# Side-chain choices in a minibinder against a flotillin-like protein

The target is Flotillin-like, from Trema orientale.

Target sequence: MFIKYRVAGTSEYLVIRGRGIEGIKICKKALIWPFQKYFYIDMLPFNYSYRMDITSADMLEFTVSIDYTIGPIVDDEDALIRYAKFRSKRRLGVMDCVIVNETRSVAASMTMEEIFMRIQDFKRGVINNLDREFSPFGFQVYNVHVLDRPCVARRCDYSAQPGKPSSDNKFKYF

Starting binder sequence: MSVEELIRRFRRLLREFRRQPNKELIKELLAVFKMIRASGGDPRAIPELLQAIIDAMARMRQQ

Predicted structure:
């Protein structure tokens, strides 16, 4: 019935689908025609803070705390479309499994000494694996930061609820 | 070699590391730790030995 004018915020994009649009359209402002649907997506990266038990190639178990910054591939239109499609379903929970599994995979390929003394090689391996797994959804890894206080795996106060937020509000535990 | 003898060697190496930190001592600490673990040492003591190695590696990175 009515044409509507819509404008996305500074860090947002307007995503439009429906009549006259093949797939989806991404823009900052648009006239919304009858029988079109629209929503906004935020293009700011997500921050994930994880504390996880890892096992090195030489079979040493220890806990690491890692901050991940993950967000859209902004310089690739096809990736932005994939990102918008993924975000429209709001299914971010699967990212926990991928992040943990790929981090553990890199750790399993390195000795404990290598992980600690060549931390940039560890970070690069994690970034490479995550970029490979997340690219089909239009995500990329902006940063991986390994916190300085790793500890023996036996220090888990909560062992019953993997992936649940702990009393430490910053970290999910695995 | 007995578990007790291995633990004494580990503690000696750890004292030497605290006096003069270096990567070779970390490698020796790891080697002795793996022998202690393989020998079936007290499970309660194993995490403490590994934590000592983790702390030593953290000290090396600060230098």

All structures and outcomes here come from computation, with no affinity measured.

## 1. R61L

The binder mutation R61L leaves predicted affinity about the same. In helix 3, arginine and leucine both rest against the target's F116, suggesting that the hydrocarbon part of either side chain can serve this contact. The starting sequence remains the working design.

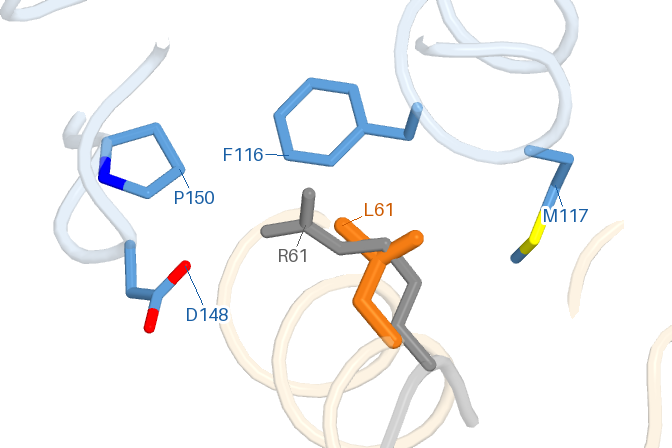
R61L, with the old side chain in gray, the new one in orange, and target residues F116, M117, D148 and P150 in blue. The close-ups each come from a single predicted structure, whose polar contacts are dashed; the text goes by what most predictions agree on, which may be fewer bonds.

## 2. K27R

K27R is predicted to strengthen binding. The lysine in binder helix 2 lies against the target's E113, and arginine keeps that contact while adding a salt bridge. Both side chains are positive, so the gain probably comes from arginine's longer reach and broad guanidinium group, which pairs well with a carboxylate. K27R enters the working design.

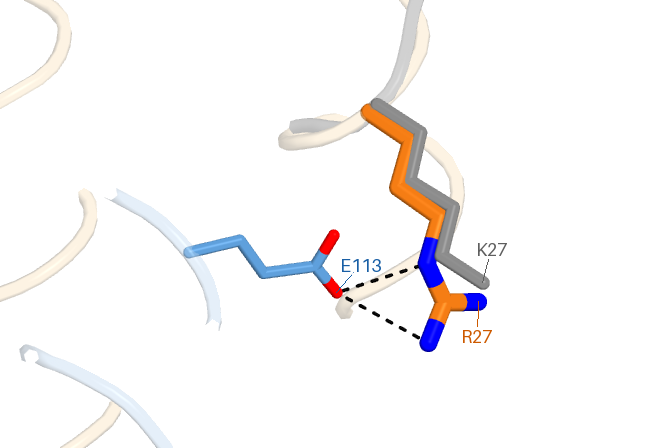
K27R beside target residue E113.

## 3. Q51R

With Q51R, predicted affinity decreases. The glutamine in helix 3 fits against target C151 and V152 and hydrogen-bonds to the V152 backbone. Arginine only grazes V152, and the binder's I54 loses its own contact with that residue. Glutamine's size and amide group seem to help seat the helix on this target loop, and it stays.

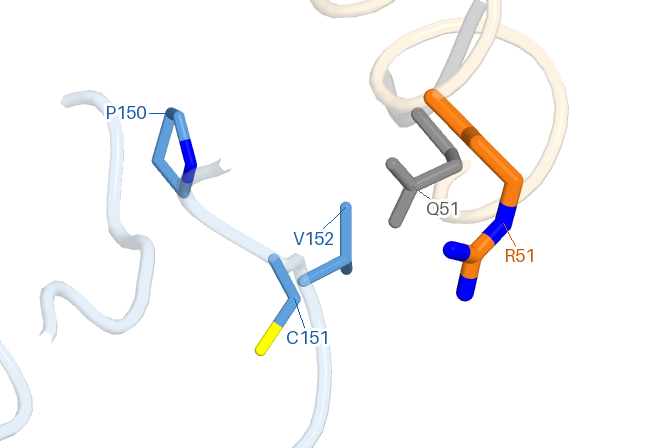
Q51R with target residues P150, C151 and V152.

## 4. L50H

L50H ranks lower than the working design. Leucine in helix 3 meets the nonpolar target residues M112 and V152, whereas histidine contacts target E61 and hydrogen-bonds to its backbone. Binder I53 also picks up a contact with M112. These gains apparently fail to repay the loss of leucine's hydrophobic packing, so L50 is retained.

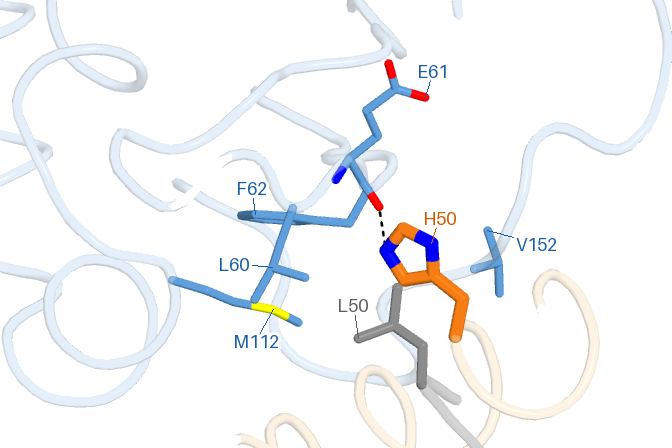
L50H among target residues L60, E61, F62, M112 and V152.

## 5. K23R

Predicted affinity increases with K23R. The lysine in helix 2 only brushes target M117, while arginine settles against it and forms a salt bridge with target E113, already the partner of binder R27. The added packing and charge pairing may both contribute. The working design now carries K23R/K27R.

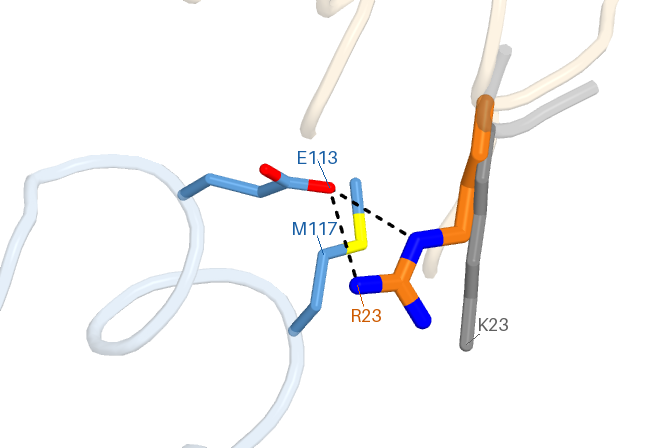
K23R next to target residues E113 and M117.

## 6. P47D

P47D is predicted to weaken binding. The proline in helix 3 makes marginal contact with target V152. Aspartate makes fuller contact there and adds a salt bridge to target R154, so the contacts do not explain the decline. The working design keeps proline.

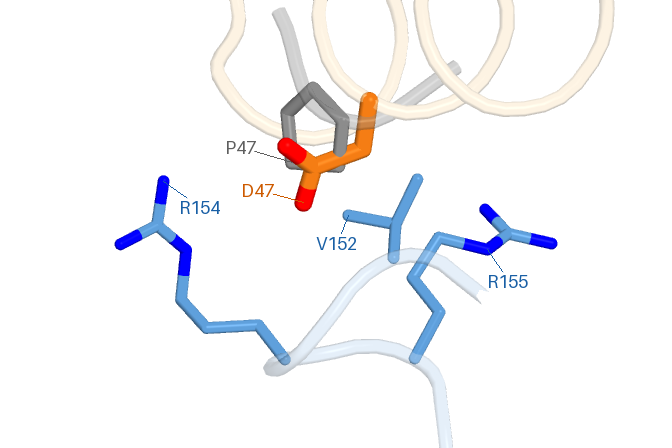
P47D with target residues V152, R154 and R155.

## 7. L30R

L30R ranks far lower and is dropped. The leucine in helix 2 lightly touches target L60, M112 and E113. With arginine, the binder cannot be placed reliably on the target, leaving no new contacts to interpret. One possibility is that a long, charged side chain is hard to accommodate beside this partly nonpolar surface.

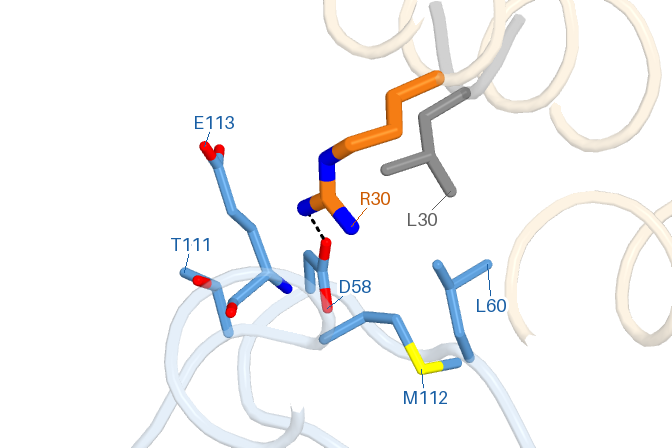
L30R and target residues D58, L60, M112 and E113.

## 8. I54V

Predicted affinity decreases with I54V. From helix 3, isoleucine spans the target's helical residues M112 and F116 and its loop residues P150, C151 and V152. Valine, one carbon smaller, keeps M112, F116 and P150 but loses the rest. It probably underfills the site, and isoleucine stays.

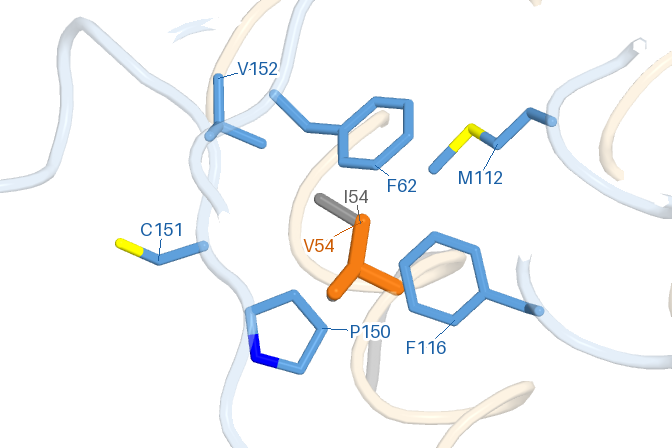
I54V among target residues M112, F116, P150, C151 and V152.

## 9. A58M

A58M ranks higher than the working design. The alanine in helix 3 has no consistent contact with the target, but methionine reaches target F116, D148 and P150. Its long, flexible side chain likely helps by covering surface that a methyl group cannot reach. The working design becomes K23R/K27R/A58M.

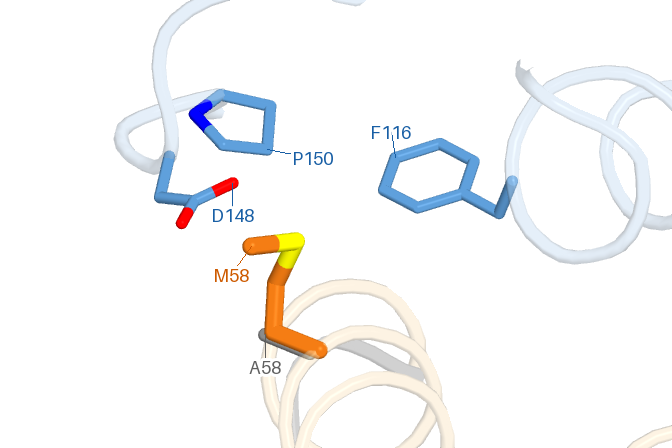
A58M with target residues F116, D148 and P150.

## 10. L30V

L30V makes little difference to predicted binding. Leucine's glancing contacts with target L60, M112 and E113 give way to similarly light ones with target D58 and L60, while binder I53 gains contact with M112. Taken with step 7, this suggests that the position accepts modest nonpolar side chains much more readily than a long, charged one. Leucine is kept.

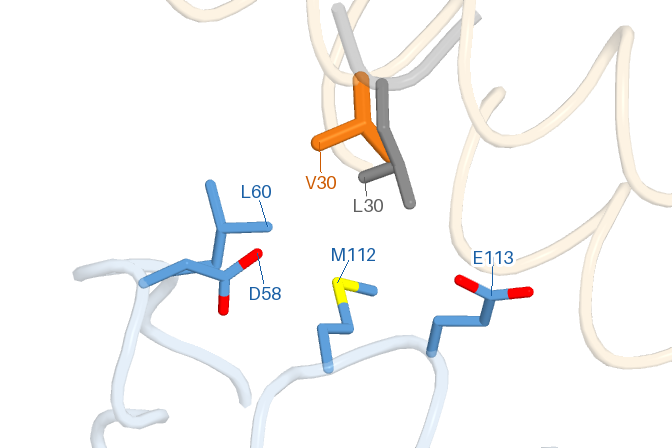
L30V near target residues D58, L60, M112 and E113.

## 11. I54Y

I54Y is predicted to weaken binding greatly. Tyrosine still meets target M112, F116 and P150 and adds a hydrogen bond to the backbone of target D148, but it gives up C151 and V152. Elsewhere, binder M58 loses target P150, binder R61 loses target F116, and binder R23 comes close to the like-charged target R118.

The bulky ring seems to disturb the fit well beyond its own position. Since the smaller valine also ranks lower, size and shape appear to matter closely here. I54 remains.

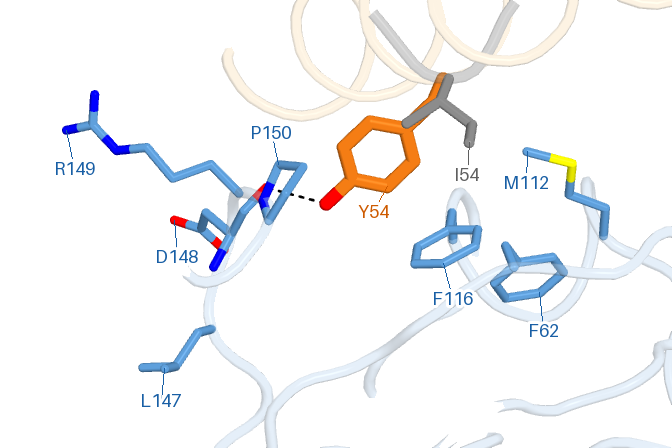
I54Y among target residues M112, F116, D148 and P150.

## 12. K34E

With K34E, predicted affinity decreases sharply. The lysine in helix 2 lies against target D58 and forms a salt bridge with it, whereas glutamate has no lasting target contact. Reversing the charge probably turns attraction into repulsion.

The interface also adjusts elsewhere: binder L50 gains target L60, binder I54 gains target F62 but loses C151, and binder D55 pairs with target R149. These new contacts evidently do not compensate, and K34 is retained.

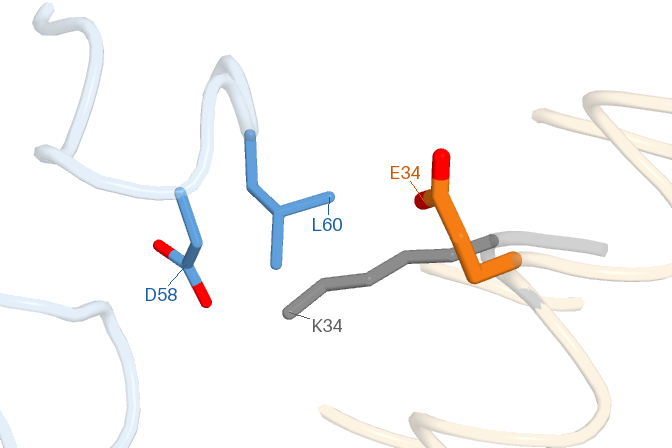
K34E beside target residues D58 and L60.

## 13. M58D

The binder mutation M58D ranks lower. Of methionine's target partners, F116, D148 and P150, aspartate rests against only P150, and it brings a negative charge close to D148. Lost packing and repulsion are both plausible causes, consistent with the benefit of a long, uncharged side chain in step 9. Methionine stays.

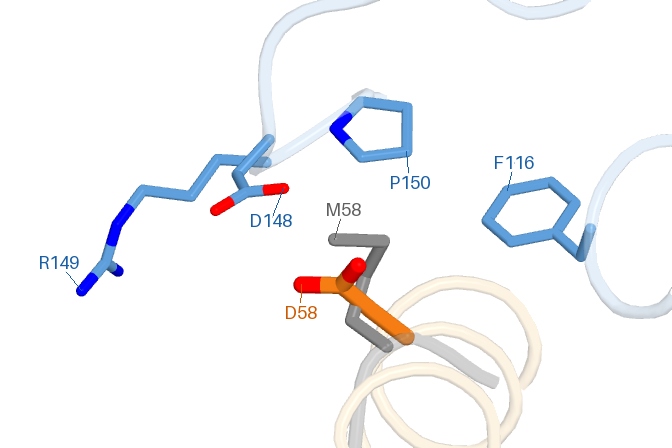
M58D with target residues F116, D148, R149 and P150.

## 14. M60L

Predicted affinity is essentially unchanged by M60L in binder helix 3. Either side chain contacts target M117, suggesting that both supply adequate nonpolar surface. Binder M57 loses its contact with target E113 at no evident cost. The working design keeps M60.

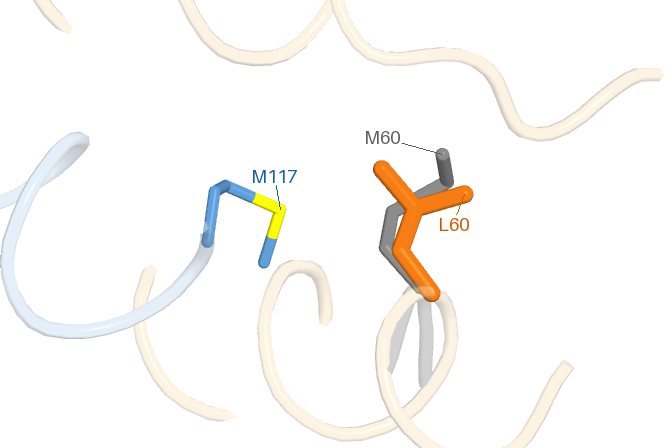
M60L next to target residue M117.

## 15. F33Y

F33Y ranks about level with the working design. Both aromatic side chains lie against the target's L60 from helix 2, and tyrosine's hydroxyl gains no hydrogen bond to the target. The shared ring probably does the same job in each, and F33 stays.

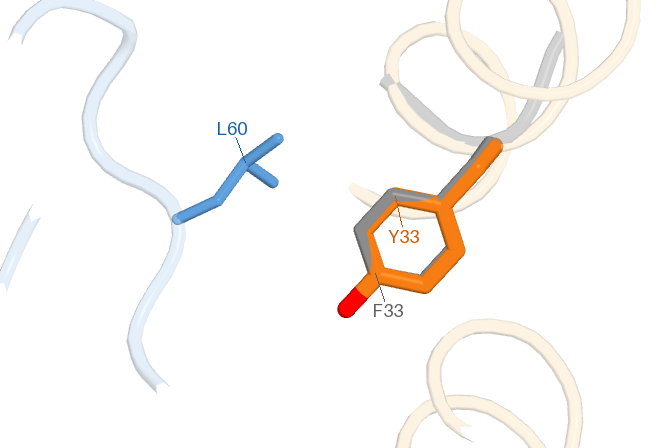
F33Y beside target residue L60.

## 16. P47A

P47A is predicted to leave binding much as it is. Alanine, like proline, only skims target V152, and binder M57 loses contact with target E113. Proline's ring therefore seems dispensable, which suggests that the decline in step 6 comes from introducing aspartate. P47A is not carried forward.

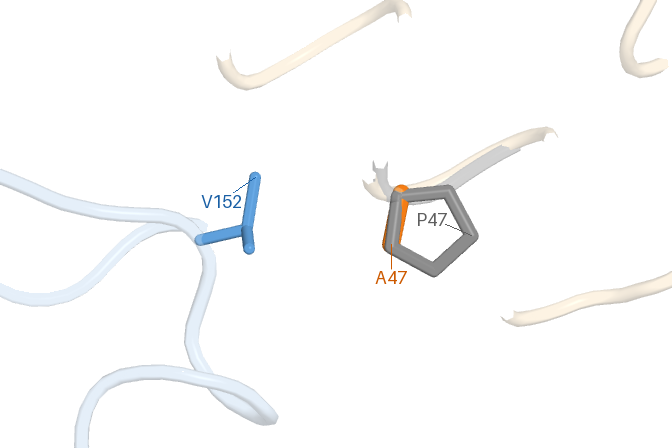
P47A near target residue V152.

## The final design

The best design overall carries K23R/K27R/A58M and ranks far higher than the start, with a confidently predicted interface.

Final binder sequence: MSVEELIRRFRRLLREFRRQPNRELIRELLAVFKMIRASGGDPRAIPELLQAIIDAMMRMRQQ

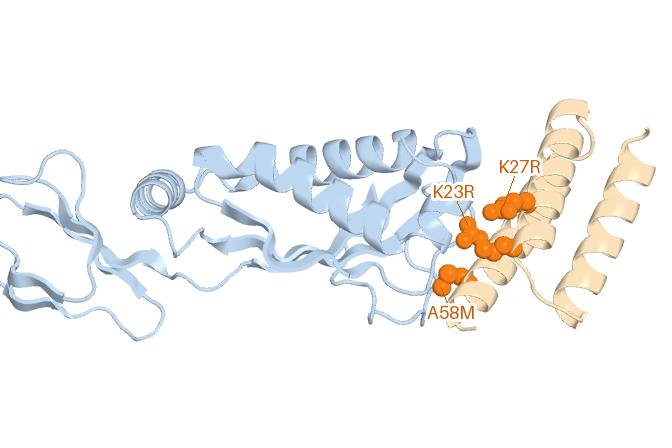
The final complex, with the target in pale blue, the binder in pale orange, and the side chains changed by K23R/K27R/A58M as orange spheres.

## What this target wants from a binder

Along binder helix 2, the predictions favor positive side chains facing the target's acidic residues: arginines at 23 and 27 for E113, and lysine at 34 for D58. Either phenylalanine or tyrosine at binder position 33 covers target L60. Binder R37 hydrogen-bonds to the backbone of target M59, though no mutation tests its importance.

Along helix 3, they favor well-fitted nonpolar side chains against target M112, F116, M117 and the loop from P150 to V152. That means leucine at 50, isoleucine at 54 and methionine at 58, with glutamine at 51 supplying a hydrogen bond to the loop's backbone. Binder M57 also lies across the target helix but is untested. Binder positions 60 and 61 each tolerate leucine, although 61 is tested only in the starting design, and in the final complex R61 also contacts target M117 and forms a salt bridge with target D148.

The predictions most strongly disfavor arginine at binder position 30, glutamate at 34 and tyrosine at 54. They also argue against aspartate at 47 or 58, histidine at 50, arginine at 51 and valine at 54. Several of these gain a hydrogen bond or salt bridge and still rank lower, so a new polar contact alone is a poor guide. The favored mutations add contacts while preserving those already in place.